# Shaping a nanobody for a DJ-1/PfpI family protein

The target is a DJ-1/PfpI family protein from Gammaproteobacteria, possibly one domain of a longer chain.

Target sequence: MKTILIIAPEGGMLLEATGIADIFTRANQLRPADAPEPHYQVTLATTQPHHVIHGASGFKLLAEHRLCDLAPHTPFDTIMVTGRGLTEEEGDQVAQWLSQAAPYARRVVSVCGGALLLTQAG

The binder is a 125-residue nanobody, numbered sequentially rather than by an antibody scheme.

Starting sequence: QVQLQESGGGLVQAGGSLRLSCAASGHTDGIRIMGWFRQAPGKEREFVGAISIRSGSTSYADSVKDRFTISRDNAKNTVYLEMNNLKPEDTAVYYCAAVKVIEEGGYIEGFDIYWGQGTQVTVSS

Computed backbone of the complex, before any changes:
Amino acid sequence: MKTILIIAPEGGMLLEATGIADIFTRANQLRPADAPEPHYQVTLATTQPHHVIHGASGFKLLAEHRLCDLAPHTPFDTIMVTGRGLTEEEGDQVAQWLSQAAPYARRVVSVCGGALLLTQAG
Amino acid sequence: QVQLQESGGGLVQAGGSLRLSCAASGHTDGIRIMGWFRQAPGKEREFVGAISIRSGSTSYADSVKDRFTISRDNAKNTVYLEMNNLKPEDTAVYYCAAVKVIEEGGYIEGFDIYWGQGTQVTVSS
Repeated sequence: MKTILIIAPEGGMLLEATGIADIFTRANQLRPADAPEPHYQVTLATTQPHHVIHGASGFKLLAEHRLCDLAPHTPFDTIMVTGRGLTEEEGDQVAQWLSQAAPYARRVVSVCGGALLLTQAG
Repeated sequence: QVQLQESGGGLVQAGGSLRLSCAASGHTDGIRIMGWFRQAPGKEREFVGAISIRSGSTSYADSVKDRFTISRDNAKNTVYLEMNNLKPEDTAVYYCAAVKVIEEGGYIEGFDIYWGQGTQVTVSS
């Protein structure tokens, strides 16, 4: 089982985070019915000091984690950072966390990972 | 494209001091954090410390706090790791790392992580 962390910005477009989560969910659904566990486990983190991510649309997501609570050595296979519209402060916060977390992850993927998403969807 | 070049590694006796340098070259605009990791034989790579390029704020792993100091020379695009009171357990390959933001249209859209080749530090007892 591979763990996927999605870090989503405050005030951003929610489709990026939810679309990524749905792609991994669909990949799990295509597994053989007798498989003992999902291939992927997706979790969501917010940059904010609370668990609610407010979307630009007015919709809200409930994040499982706050980034400030995640120990950088937590073993995520893939760290995905989504979101057009990160503020300078959010960008610095994420950069600081990544500066400690990167070697414990197999890969780190930015918003510019659209080719990866298309490959998995196609 | 960012290239990171470490220097200053070597052999030192326990209790001694050593200063590592990491020079960044290429497309260095947008680097927000530079820092140091180390990997001892048979162990996982571990965080040593980092500095914010814009604020100068530093952070350190507990194991090196009060012995190691990170500084930056903005004119040279270089960060330093000053290691004092070295112990045999500090023996490792030390890697420089940089976190660069990807900006487009006034927004931060992503992050790139760059690694140096590493420099060996050996602390003899």

The site follows the target's helical stretch from E88 to Y104, taking in the loop at G83 to T87 and the strand residues V81, V108 and S110. It mixes hydrophobic side chains with the charged R84, E88 and D92. Every structure and every effect on binding here comes from computation, not experiment.

Each variant is built on the running best and compared with it. All swaps are in the binder.

## 1. What does F111I do in CDR3?

F111I is predicted to diminish binding sharply. The binder's F111 lies against a largely hydrophobic patch of target residues: V81, L86, G91, V94, A95 and L98. With the smaller isoleucine, no reliable bound structure emerges, which suggests that the starting design leans on this ring. F111 stays.

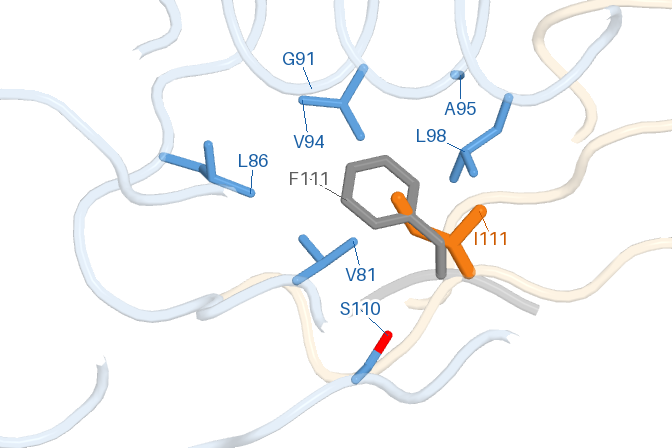
F111I by target V81, L86, V94 and L98, with the old side chain gray, the new one orange and target residues blue. Here and below, any dashes link polar atoms that lie close in one sampled model; the description keeps to bonds found in a majority of the models.

## 2. How does I33F fare in CDR1?

I33F scores above the starting design. Both side chains meet the target's A95, Q96 and S99, but a broad ring plausibly covers that helical surface better. Binder S59 loses its hydrogen bond to target Q96, while binder V99 and I113 pick up target L98 and A102, respectively. This variant becomes the running best.

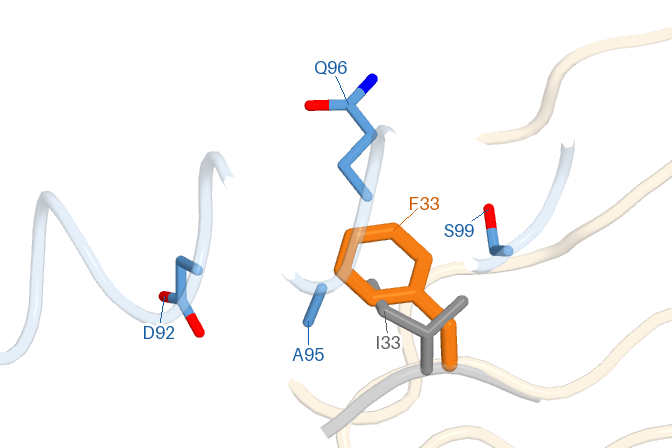
I33F beside target D92, A95, Q96 and S99.

## 3. What about F111I with F33 in place?

F111I gives a predicted loss. Isoleucine keeps the backbone hydrogen bond to target S110, but of the hydrophobic patch it reaches only V94. New contacts elsewhere, including a salt bridge from binder E109 to target R84, apparently cannot offset the poorer filling in this background. The swap is dropped.

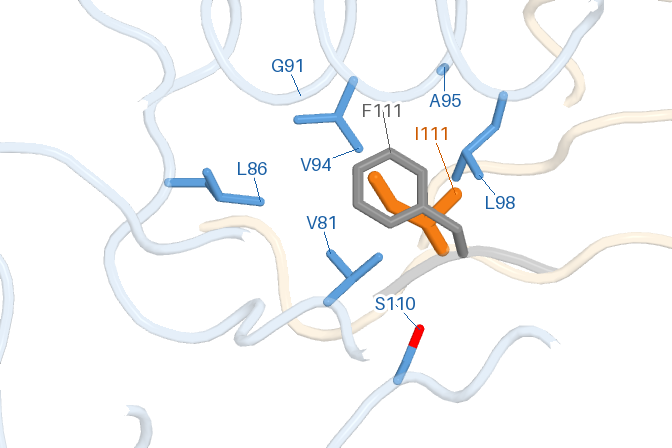
F111I among target V81, L86, V94, A95 and L98.

## 4. What happens with A50T in CDR2?

With A50T, predicted binding is improved. Alanine only grazes the target's S99, whereas threonine hydrogen-bonds to it and rests against Q100. A small side chain with both a hydroxyl and a methyl seems well suited to this polar spot. Binder I113 also gains contact with target V108, and T50 is carried forward.

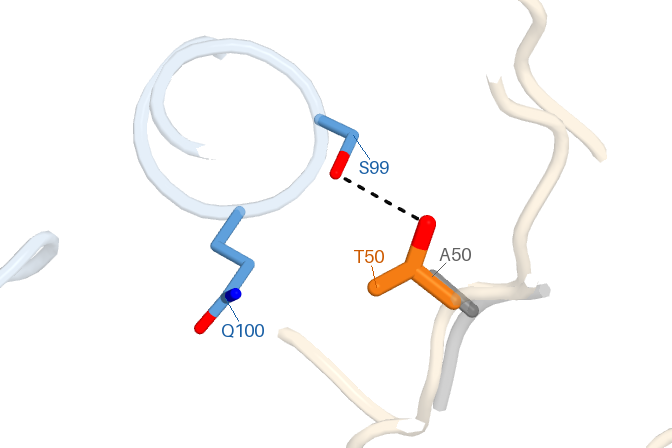
A50T next to target S99 and Q100.

## 5. Does reversing a charge with E103R matter?

E103R leaves predicted binding essentially unchanged. In CDR3, the binder's E103 sits close to the target's equally negative E88, and arginine turns that pairing into a salt bridge. The contacts alone do not explain the flat result, though water may screen these charges. The swap is not kept.

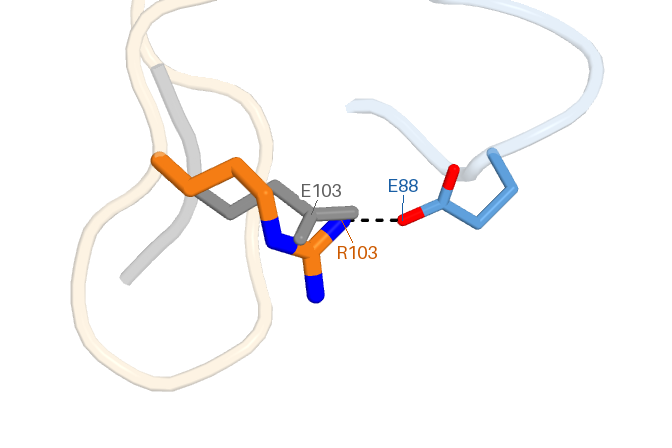
E103R near target E88.

## 6. How do R32N, I108F and E109N work together?

R32N, I108F and E109N together rank far worse, with no dependable bound structure. In the running best, CDR1's R32 forms salt bridges with target E88 and D92. CDR3's I108 pairs its backbone with target L86 and nestles against L86, E88 and G91, while binder E109 only skims the target. Lost charge or a crowding ring could be responsible, but the swaps cannot be separated, and none is kept.

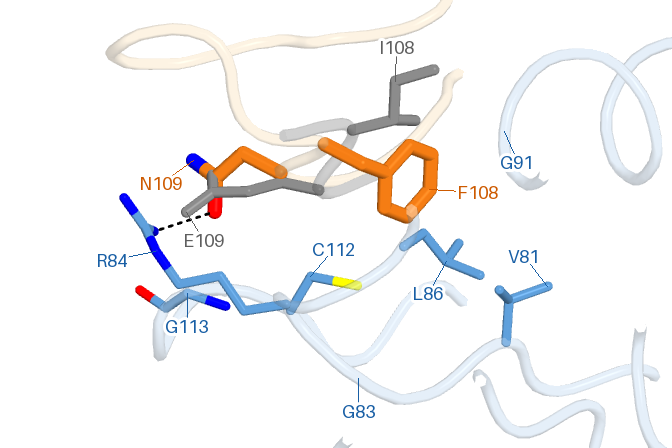
I108F and E109N around target G83, R84, L86 and G91.

## 7. What comes of E103R, Y107E and I113P?

The CDR3 swaps E103R, Y107E and I113P are jointly predicted to boost binding. R103 bridges to target E88, E107 touches target G85 as the tyrosine did, and P113 holds target V108 but releases A102. Binder I108 and R45 gain hydrogen bonds to the target backbone at G85 and P103, respectively.

Proline may help set the loop's shape, but no single swap can take the credit, and E103R alone made little difference. All three enter the running best.

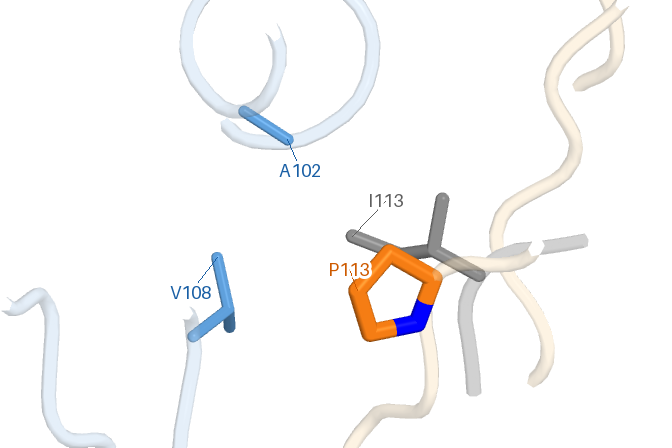
I113P beside target A102 and V108.

## 8. What is the effect of S59W, R103I and E109R?

S59W, R103I and E109R score about level with the running best. In CDR2, W59 leans on target Q96, which serine hardly reached. I103 gives up the salt bridge to target E88, R109 puts a positive charge beside target R84, and binder I108 loses its backbone hydrogen bonds. The tryptophan might offset those losses, or they may matter little. These swaps are left behind.

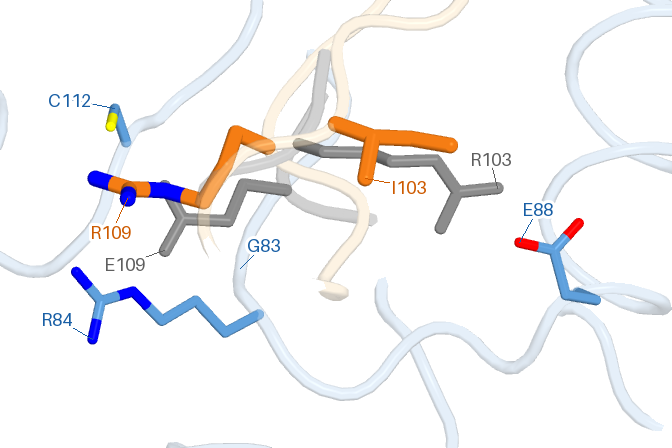
E109R and R103I with target G83, R84 and E88.

## 9. Does S55D in CDR2 change anything?

With S55D, predicted binding is about the same. Neither serine nor aspartate makes lasting contact with the target, which probably explains the indifference. Some contacts elsewhere disappear, including the salt bridge from binder R54 to target E88, at no evident cost. S55 stays.

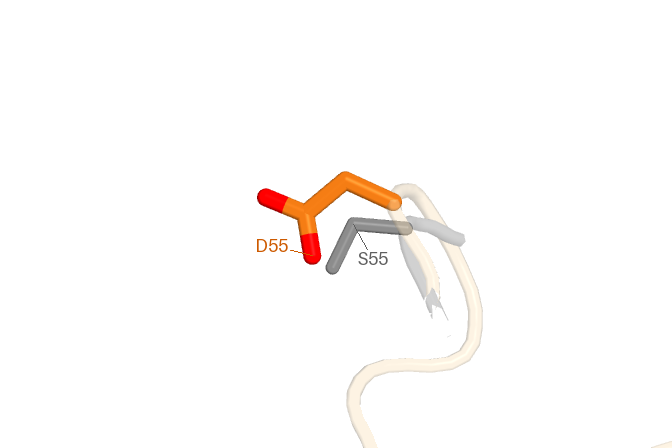
S55D, with no target residue close enough to be drawn.

## 10. Where do R103E and E109D lead?

R103E with E109D brings no clear predicted gain or loss. E103 again faces the negative target E88, while D109 forms a salt bridge with target R84, against which the glutamate merely rested. Binder I108 loses its backbone hydrogen bonds. The charge effects could cancel, but variants 5 and 8 also suggest that these positions are tolerant. Neither swap is retained.

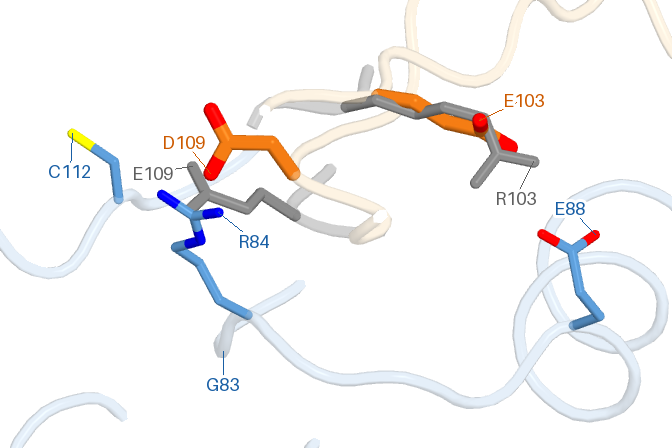
E109D and R103E near target G83, R84 and E88.

## 11. How does CDR3 respond to G110N and P113A?

For G110N with P113A, predicted binding is greatly reduced. The binder's N110 gains a hydrogen bond to the target's S110, which glycine only brushed. However, A113 has no stable contact where proline met target V108, and binder R45 loses its hydrogen bond to target P103. The loop may need glycine's flexibility, more bulk at 113, or both. The pair is discarded.

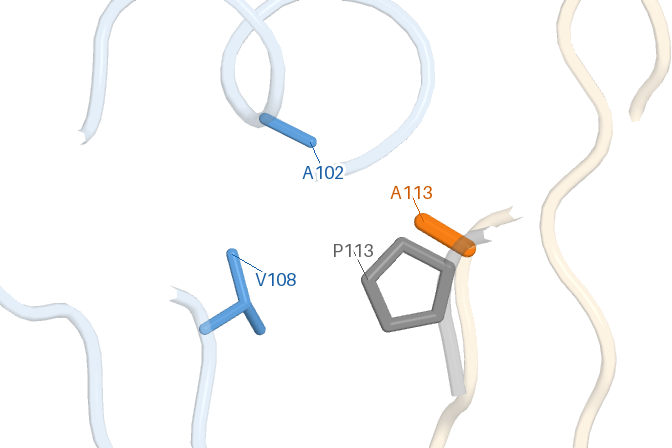
P113A by target A102 and V108.

## 12. What does pairing F111I with P113F do?

F111I and P113F together produce a predicted gain. I111 now reaches target V81, L86, G91 and V94, though it misses A95 and L98, which the ring touched. F113 spans target A102 and V108, where proline met only V108. The aromatic bulk has moved along CDR3, perhaps letting the loop sit differently. This is the new running best.

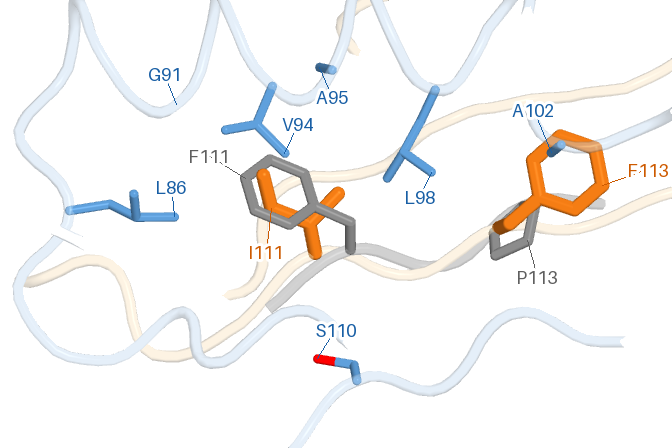
F111I and P113F with target L86, V94, L98 and A102.

## 13. What if I111F puts the ring back?

I111F ranks worse than the running best. Phenylalanine recovers target A95 and L98, but the framework's R45 loses its contact with target P103 and its hydrogen bonds to the backbone of P103 and A105. One reading is that rings at both 111 and 113 shift how the nanobody sits. Taken with variants 1 and 3, this shows that the preference at 111 depends on the rest of the binder. I111 stays.

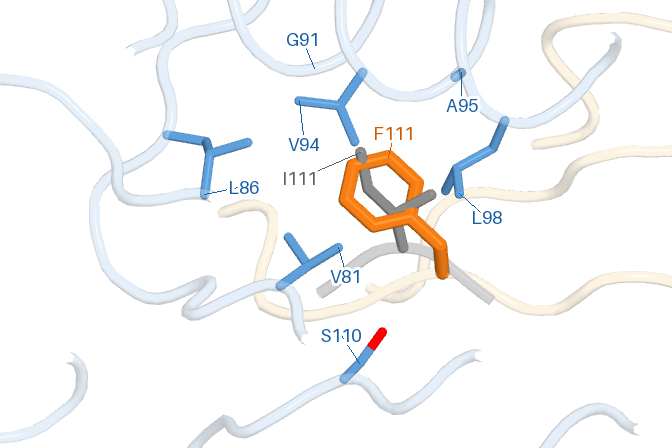
I111F among target V81, L86, V94, A95 and L98.

## 14. What does F33L do in CDR1?

F33L causes a large predicted loss. Leucine still meets target A95 and Q96 but no longer S99. Binder R45 also loses its hydrogen bonds to the target backbone, and binder F47 its bond to target Y104. As with isoleucine earlier, an aliphatic side chain seems a poorer fit than the ring, which may also help seat the framework. F33 remains.

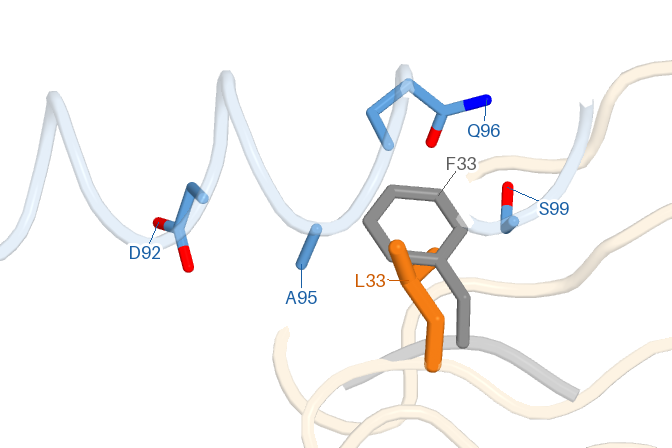
F33L beside target D92, A95, Q96 and S99.

## 15. How do R54W, V99I and I108V combine?

R54W, V99I and I108V score far below the running best. In CDR2, W54 forfeits arginine's salt bridge with target D92 and finds no steady partner. I99 keeps valine's contacts with target A95, L98 and S99. V108 still touches target L86 but not E88, and its backbone bond moves from G85 to L86. The lost charge pair and shorter side chain are plausible causes, although neither is tested alone. All three are rejected.

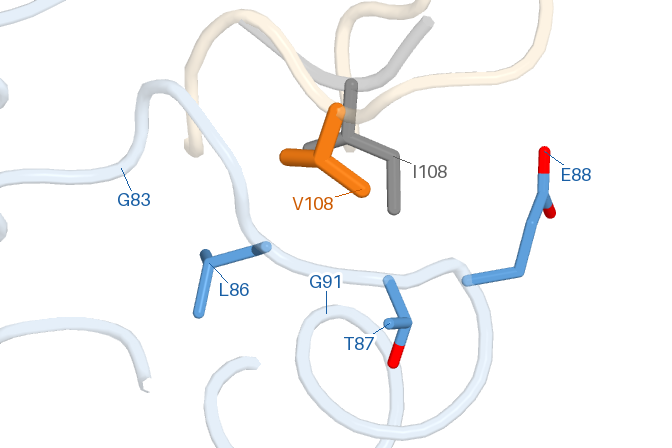
I108V near target G83, L86, T87 and E88.

## 16. What happens when F33L comes with T50S?

F33L plus T50S is predicted to diminish binding substantially. L33 touches target Q96 and S99 but loses A95. S50 has a hydroxyl, yet fails to keep threonine's hydrogen bond and close contact with target S99. The R45 and F47 hydrogen bonds from the binder's framework vanish again. F33L alone already gave a large predicted loss, so the cost of T50S is unclear. Neither is kept.

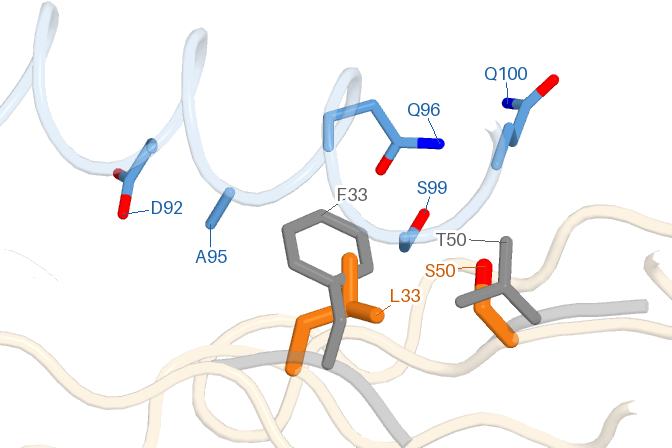
F33L and T50S with target A95, Q96, S99 and Q100.

## 17. Does S55D matter in the present background?

S55D leaves predicted binding virtually unchanged. Position 55 again has no persistent contact with the target, so the added charge probably has little to act on. The running best stands.

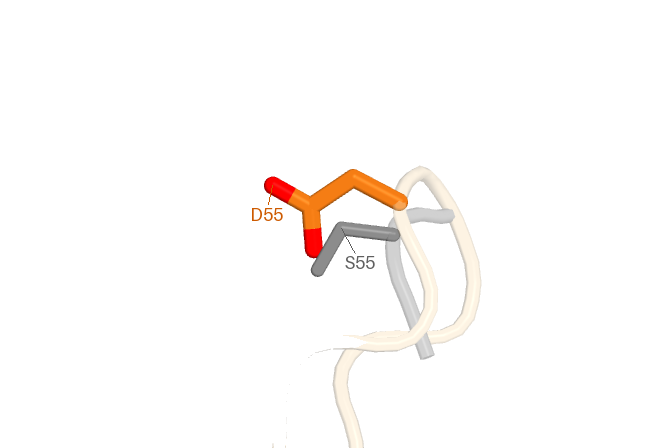
S55D, too far from the target for any of its residues to be drawn.

## What does this target want from a binder?

Variant 12 is the best design overall, carrying I33F, A50T, E103R, Y107E, F111I and I113F relative to the start. It ranks far better than the starting design, and its interface is predicted with confidence.

Final sequence: QVQLQESGGGLVQAGGSLRLSCAASGHTDGIRFMGWFRQAPGKEREFVGTISIRSGSTSYADSVKDRFTISRDNAKNTVYLEMNNLKPEDTAVYYCAAVKVIREGGEIEGIDFYWGQGTQVTVSS

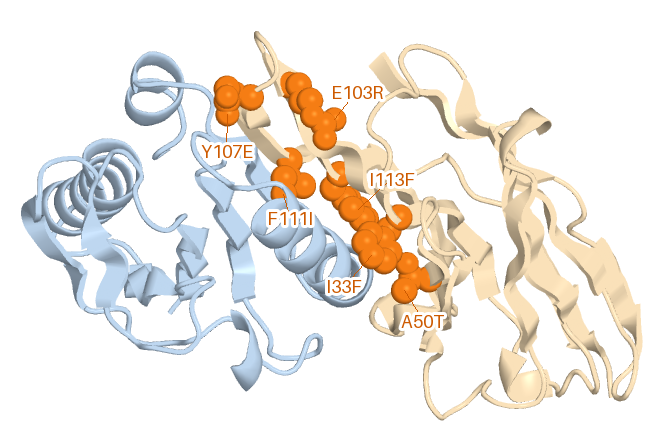
The final complex, with the target pale blue, the binder pale orange and side chains that differ from the start as orange spheres.

The predictions favor covering the target's helix with an aromatic ring at binder position 33, over A95, Q96 and S99, and a threonine at 50 that hydrogen-bonds to S99. In CDR3, they favor hydrophobic side chains at 111, facing target V81, L86 and V94, and at 113, facing A102 and V108. Choose these together: isoleucine is preferred at 111 alongside F113, but phenylalanine in the earlier designs with I113.

The best design also keeps binder R32 and R54 against the target's acidic E88 and D92 region, I108 against L86, and a glycine at 110. Variants altering these fare badly, though always with other swaps present. The framework's R45 and F47 hold the target from P103 to A105, and lost R45 hydrogen bonds repeatedly accompany predicted losses.

The predictions argue against aliphatic residues at 33 and against rings at both 111 and 113. They offer little reward for tuning charge at 55, 103 or 109, so shape and packing look like the better place to begin.